User: This site mixes charged side chains, nonpolar patches and exposed backbone, so a binder must cover greasy surface without stranding polar groups. The target is a winged helix DNA-binding domain-containing protein from Polynucleobacter.

Target sequence: MGNTYLRFFRLMSAINNPAFPTLDDTSRKILEVVSAEAYLSNRYLTVKQLIEMNALGSKANLHSRLLGLVESGYIKLVPQSDARYKDIIPTAKTKKYFDTLSKAIKKSLEA

Starting antibody Fv: VH: QVQLQQSGAEVKKPGESLKISCEASGYTFTTGWIGWVRQMPGKGLEWMGIIWPGDSYKRYSPPFQGQVTITADRSITTAYLEWSSLKASDTAMYYCARIGQSEYNWIFDPWGQGTLVTVSS VL: DIQMTQSPDSLAVSLGERATINCESSQTLYDDFNDKNYLAWYQQKPGQPPKLLISWASDRASGVPDRFSGSGSGTSFTLTISSLQAEDVAVYYCQQYFSIPGTFGQGTRLEIK

The predicted pose of the binder on its target:
């Protein structure tokens, strides 16, 4: 039995998965951060909170990537009553994306 | 090109139900907000509500909450405005419009051609 | 809700002359985080739906002639048509998108004198 992570990588590489878009590294990191807050911490980050995360990139680049994720159907931006603040909410497409990854991880653990 | 095609004019009596439509084309329907705007005869524009067609999440302006229902059918890329019981005061022109998610959030562009609803005895 | 008040209610201007329409909000539309004013202008010609002219108080929408300009900040905004043309006869609306619902001004009717 080989390394679990390398088996996972091989499974993902061998799967012809149309739900696995060509996301650049920054877009993928944004989706992970937003989704972890939503699914694990039960709260939504705002656009302002995300673009201030300097470790992920510049404000302009992060904002551009967020809009790309909206257009690709992964997130929606929902205004609060003060519409300067928008909640970043993962869609069903995002849930499917992470469920697919989760299934591959579980398969990689099998003996 | 983005287009919003609305259903034709309606003449109704008080108490009747009505569902008017807004068919969208030229963009990804499920990833763009659609808004509805009322214009009473000789009056200005009133923001009624918005819908995210991907999951039917909606927001209404307080005067319209509980007075109308905004829905969407993703299979035919169409949004709807619906009354269960029309009143004479519902007589107006109704517009649908796309709302951008980028720098033009809550800005209406483009607009449908409008649906005139006339409610009279 | 943010109240939007336009002035004048109607305006008659000679061809080639300057037209000025004012819009005032009940609270500031300026956000110093992005240095933007959340204000749009629309044109509605007779028998037609509204058409977006200006966003962010001063940014012309695609295809809008440069005789249309927007200015102002905070609570006071102006739409200017530098040289009025016959096709500019319309009702003009301002709209705030600082808060939900995105309220409109009552409209300003522009006519040829």
């Amino acid at each position: 039995m080989g390394n679990t992570y390398l088996r996972f990588f091989r499974l993902m590489s061998a799967i012809n998965n149309p739900a696995f878009p060509t996301l650049d590294d920054t877009s993928r990191k944004i989706l992970e951060v937003v989704s972890a807050e939503a699914y694990l911490s039960n709260r939504y980050l705002t656009v302002k909170q995300l673009i201030e995360m300097n470790a992920l990139g510049s404000k302009a680049n992060l904002h551009s990537r967020l809009l790309g994720l909206v257009e690709s159907g992964y997130i929606k931006l929902v205004p609060q009553s003060d519409a300067r603040y928008k909640d970043i909410i993962p869609t069903a497409k995002t849930k499917k994306y992470f469920d697919t990854l989760s299934k591959a991880i579980k398969k990689s653990l099998e003996a | 090109q983005v287009q919003l095609q609305q259903s034709g004019a309606e003449v109704k009596k008080p108490g009747e139900s009505l569902k008017i439509s807004c068919e969208a084309s030229g963009y990804t329907f499920t990833t763009g907000w659609i808004g509805w705007v009322r214009q009473m005869p000789g009056k200005g524009l009133e923001w009624m509500g918005i819908i995210w067609p991907g999951d039917s999440y909606k927001r209404y302006s307080p005067p319209f909450q509980g007075q109308v229902t905004i829905t969407a059918d993703r299979s035919i890329t169409t949004a709807y405005l619906e009354w269960s019981s029309l009143k004479a005061s519902d007589t107006a022109m109704y517009y649908c419009a796309r709302i951008g998610q980028s720098e033009y959030n809550w800005i209406f562009d483009p607009w449908g051609q409008g649906t005139l609803v006339t409610v009279s005895s | 809700d943010i109240q939007m008040t336009q002035s004048p209610d109607s305006l008659a201007v000679s061809l080639g002359e300057r037209a000025t329409i004012n819009c005032e909000s009940s609270q500031t539309l300026y956000d110093d985080f992005n240095d933007k004013n959340y204000l749009a202008w629309y044109q509605q010609k007779p028998g037609q739906p509204p058409k977006l002219l200006i966003s962010w108080a001063s940014d012309r929408a695609s295809g809008v002639p440069d005789r249309f300009s927007g200015s102002g900040s905070g609570t006071s905004f102006t739409l200017t048509i530098s040289s009025l043309q016959a096709e500019d006869v319309a009702v003009y609306y301002c709209q705030q998108y600082f808060s939900i619902p995105g309220t409109f001004g009552q409209g300003t009717r522009l006519e040829i004198k």

Where does the antibody sit?

Model: The heavy chain lies along a strand of the target, around K76 to P79, while the light chain meets the adjoining loop and the helix bearing K48. Numbering is sequential along each chain. Every structure and verdict here comes from computation, with no affinity measured.

User: Tell me whether light F98Y/G102W affects binding.

Model: It seems to: predicted binding improves, and this mutant becomes the incumbent. In CDR-L3, Y98 keeps the backbone hydrogen bond to target A83 and the contact with R84, and adds a hydrogen bond to R84. W102 covers target P79 and A83, where glycine made no lasting contact. Either substitution could be responsible.

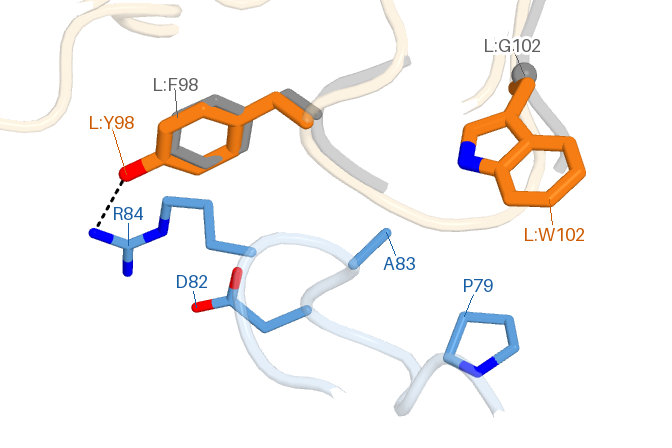
Light F98Y/G102W near target P79, A83 and R84, with old side chains gray, new ones orange and target residues blue. Dashes in these pictures mark polar contacts in a single prediction; a bond that most other predictions lack is treated as absent in the text.

User: What happens to binding with light F33Y?

Model: It likely goes up, so Y33 is carried forward. This CDR-L1 ring rested against target K48 and E52. Tyrosine stays against K48 and hydrogen-bonds to E52, whose carboxylate probably prefers a hydroxyl to a bare ring edge.

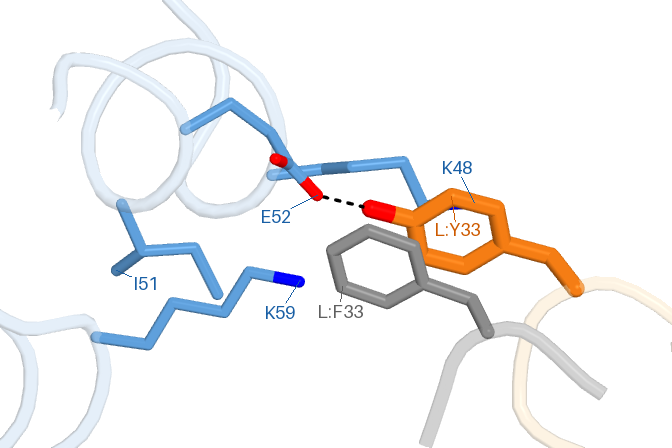
Light F33Y beside target K48, I51 and E52.

User: Would swapping the incumbent for heavy D55R improve our hit?

Model: No, it is a large predicted setback. D55 in CDR-H2 forms a salt bridge with target K76, whereas the mutant cannot be placed reliably. Facing lysine with another positive charge is a plausible cause.

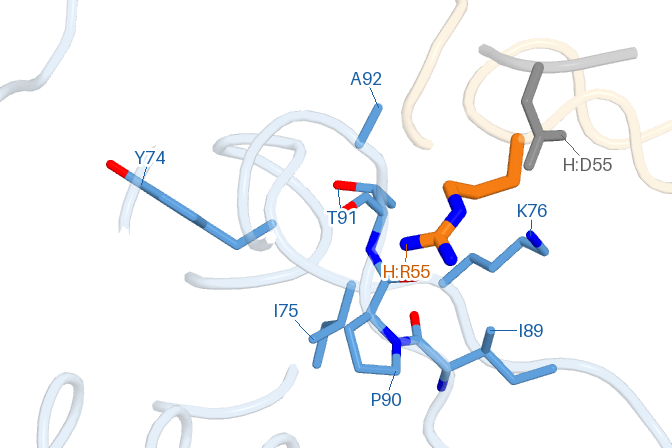
Heavy D55R, laid onto the earlier pose, near target K76.

User: What consequence does light D31T have?

Model: Predicted binding becomes much weaker. D31 in CDR-L1 lies against target R84 and forms a salt bridge with it. Neutral threonine cannot pair charges, which may contribute, but the modelled complex is too uncertain to show new contacts.

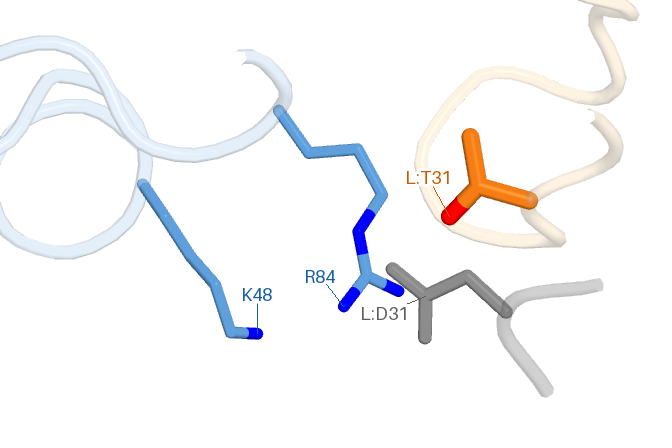
Light D31T with target K48 and R84.

User: Tell me whether light I100M affects binding.

Model: It doesn't appear to in the predictions, so isoleucine stays. In CDR-L3, both residues contact target P79 and S81 and make a backbone-to-backbone hydrogen bond with S81. Methionine seems able to do the same job, though some contacts shift elsewhere.

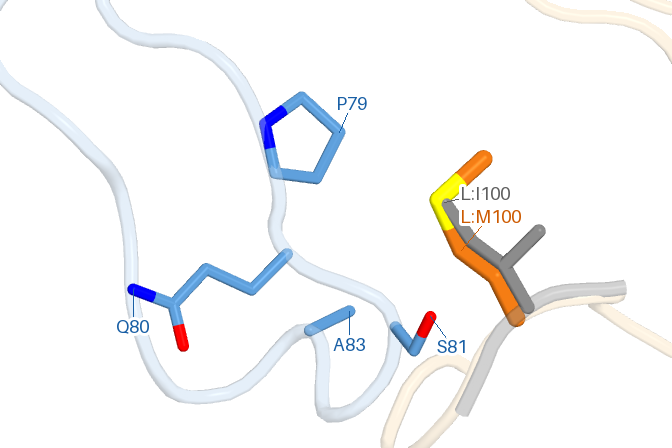
Light I100M beside target P79, S81 and A83.

User: What happens with heavy W106L?

Model: Binding likely goes down. W106 in CDR-H3 touches target P79, A83 and K86 and hydrogen-bonds to the A83 backbone. Leucine retains P79 and K86 but loses A83. It is smaller and has no ring NH to donate, a loss that new contacts from heavy Y104 apparently cannot offset.

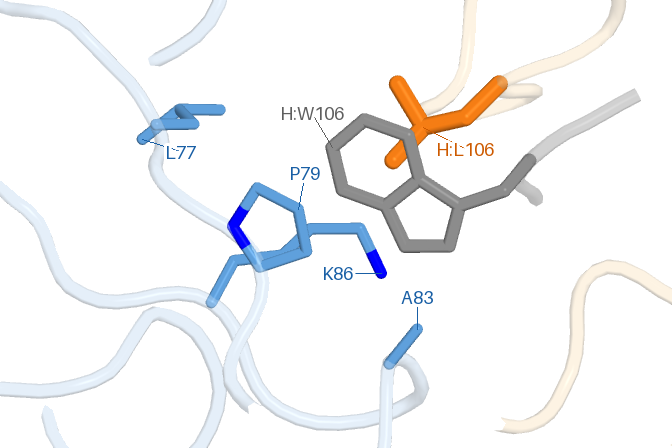
Heavy W106L among target P79, A83 and K86.

User: Would heavy I50V improve on the incumbent?

Model: No, it is a predicted setback. I50 in CDR-H2 only grazes target P79, and the shorter valine makes no consistent contact. Heavy W106 also loses its packing against target A83, so isoleucine may help support neighbouring side chains.

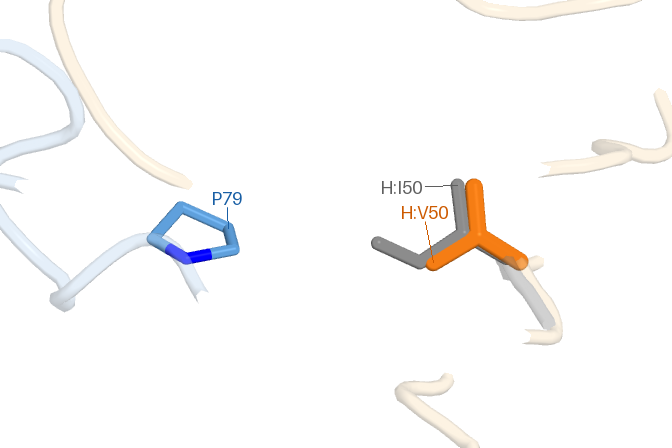
Heavy I50V near target P79.

User: What consequence does heavy R59N with light I100W have?

Model: Computed binding becomes much weaker. Heavy R59 hydrogen-bonds to the target's P79 backbone and to S81, while the shorter asparagine merely brushes V78 and P79. Light W100 keeps target P79, but its backbone hydrogen bond moves from S81 to Q80. Both changes disturb the same loop, and the blame cannot be divided.

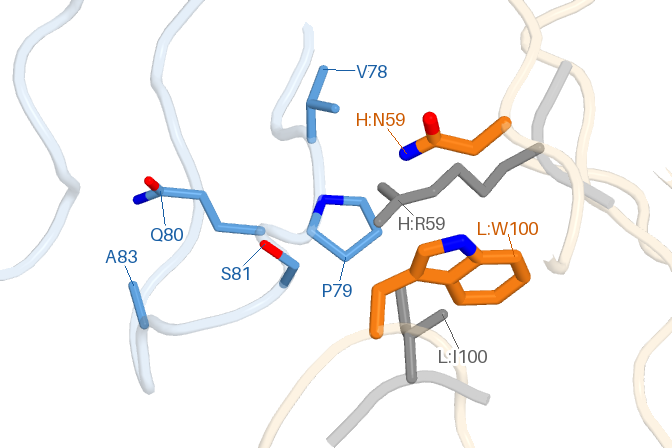
Heavy R59N and light I100W around target V78 to S81.

User: Tell me whether heavy W52Y affects binding.

Model: It seems to: predicted binding weakens. W52 in CDR-H2 spans target V70 and K76, whereas tyrosine reaches only K76. Heavy T28 and T31 also lose their contacts with the target helix at V70 and E71. The broader ring probably bridges helix and strand better.

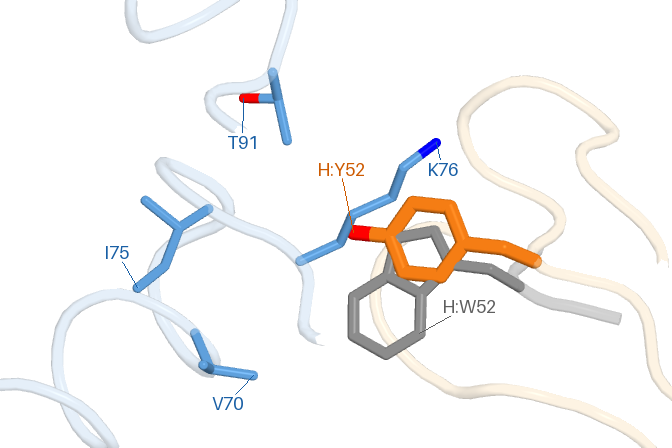
Heavy W52Y with target V70 and K76.

User: What happens with light Y98F/I100W?

Model: Binding likely falls sharply, and no trustworthy pose emerges. Phenylalanine removes the hydroxyl from a residue that hydrogen-bonds to target R84, and tryptophan adds bulk where isoleucine meets target P79 and S81. I100W now appears in two poor mutants, which makes it suspect, but it is never tested alone.

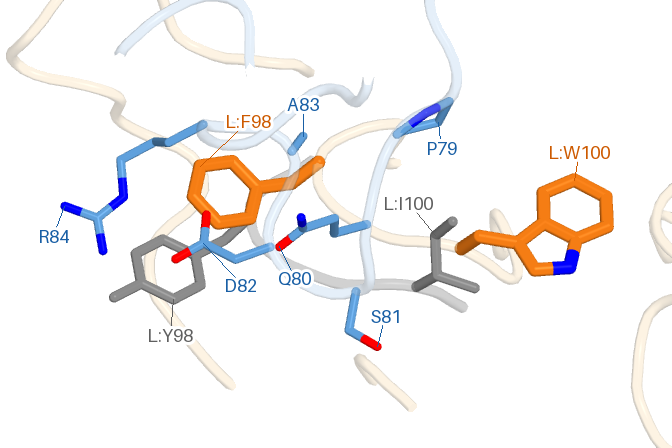
Light Y98F/I100W beside target P79, S81, A83 and R84.

User: Would swapping in light S99P/I100L improve our hit?

Model: No, the predicted setback is large. Serine and proline both just skim the target loop, but L100 keeps only target P79, losing the contact and backbone hydrogen bond with S81. Heavy R59 loses its bond to S81 too. Proline's rigidity or leucine's different branching could be distorting the fit of CDR-L3.

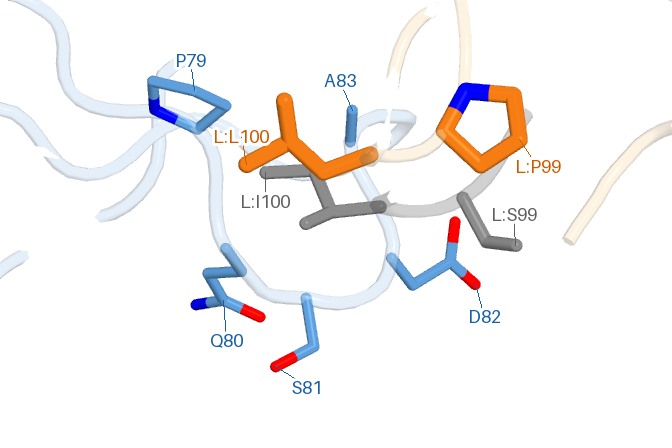
Light S99P/I100L along target P79 to A83.

User: What consequence does light D31E have?

Model: Predicted binding becomes much weaker. Glutamate keeps both the salt bridge and the packing with target R84, so the contacts do not explain the drop. With threonine also faring badly, the position may need aspartate's short reach as well as its charge.

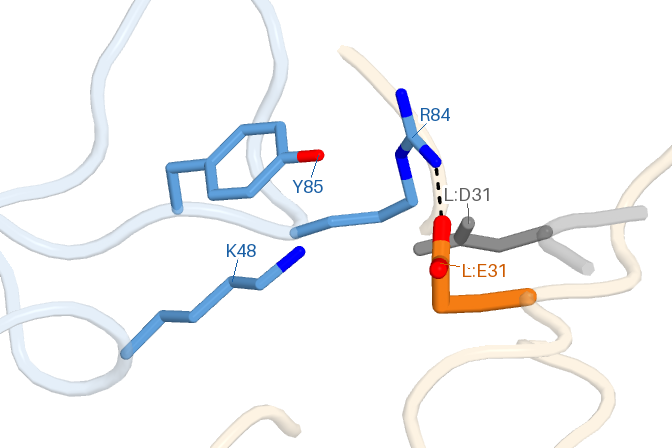
Light D31E with target K48 and R84.

User: Tell me whether heavy D55N with light I100T affects binding.

Model: It seems to: predicted binding weakens greatly, leaving no dependable pose. Asparagine removes the charge that pairs with target K76, and threonine offers less nonpolar surface to target P79. The result fits the need for an acid suggested by heavy D55R, although light I100T may contribute.

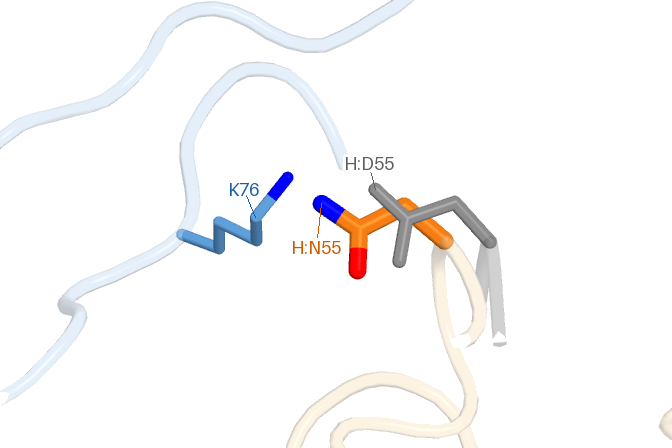
Heavy D55N, laid onto the earlier pose, near target K76.

User: What happens with heavy Q101F plus light Y97T?

Model: Binding likely goes up, making this the incumbent. Heavy Q101 in CDR-H3 had no stable contact, and phenylalanine just reaches target L67. Light position 97 grazes target A83 before and after. Meanwhile, heavy Y104 gains contacts with target L67 and L77 and a hydrogen bond to the H63 backbone. CDR-H3 may be settling onto this nonpolar patch, but neither substitution can be credited alone.

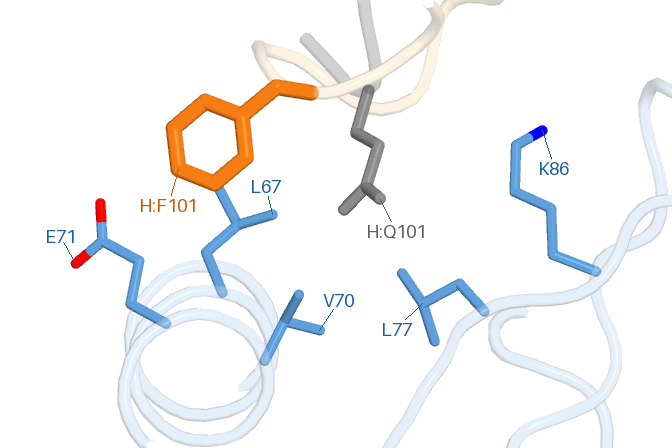
Heavy Q101F near target L67, L77 and K86.

User: Would swapping the incumbent for heavy G100N improve our hit?

Model: Yes, it is a predicted improvement, and it is kept. Neither residue makes sustained contact with the target, though heavy T31 regains target V70 and heavy D55 adds packing against target K76. The effect is presumably indirect, perhaps because replacing glycine restrains CDR-H3.

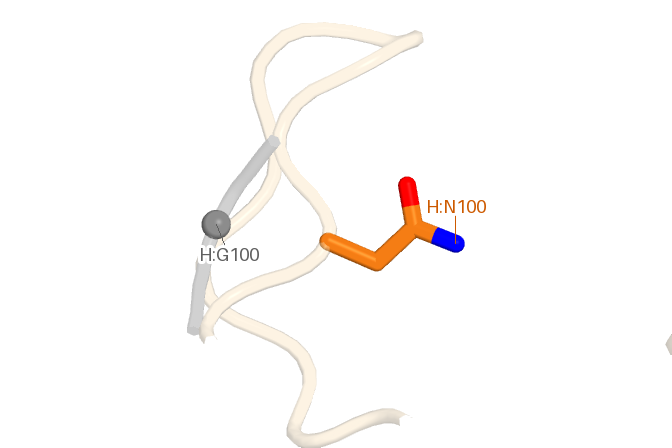
Heavy G100N, with the old binder laid onto the new pose and no target residue close enough to draw.

User: Which design comes out best?

Model: That last mutant, carrying heavy G100N/Q101F and light F33Y/Y97T/F98Y/G102W. Its interface is modelled with confidence, and it is predicted to bind far better than the start.

Final sequence: VH: QVQLQQSGAEVKKPGESLKISCEASGYTFTTGWIGWVRQMPGKGLEWMGIIWPGDSYKRYSPPFQGQVTITADRSITTAYLEWSSLKASDTAMYYCARINFSEYNWIFDPWGQGTLVTVSS VL: DIQMTQSPDSLAVSLGERATINCESSQTLYDDYNDKNYLAWYQQKPGQPPKLLISWASDRASGVPDRFSGSGSGTSFTLTISSLQAEDVAVYYCQQTYSIPWTFGQGTRLEIK

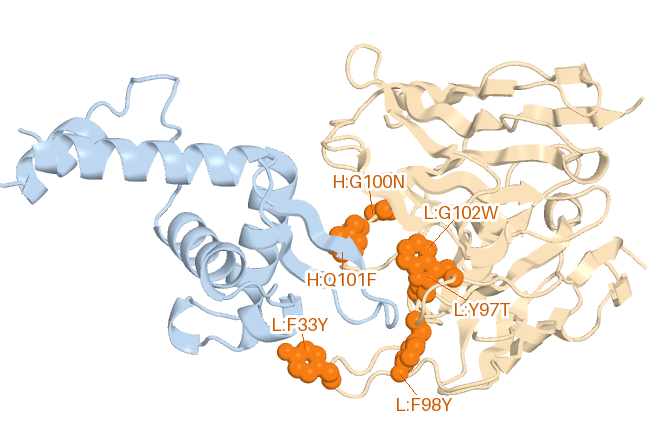
The final complex, with the target pale blue, the binder pale orange and side chains that differ from the start as orange spheres.

User: So what does this target want from a binder?

Model: The predictions favor aspartates facing its positive charges: heavy D55 at target K76, and light D31 at target K48 and R84. They also favor aromatics that can hydrogen-bond, with light Y33 at target E52, light Y98 at target R84 and heavy W106 at the target's A83 backbone.

Around target P79 and S81, the best model uses the long reach of heavy R59, the broad rings of heavy W33 and light W102, and isoleucine at light 100, where methionine does about as well. Heavy F101 and Y104 cover target L67 and L77, with asparagine preferred over glycine at heavy 100.

The predictions argue against reversing the charge at heavy 55, neutralizing or lengthening light D31, and shrinking heavy I50, W52 or W106. On the less certain evidence of paired substitutions, they also discourage changes that break the backbone pairing of light 100 with target S81.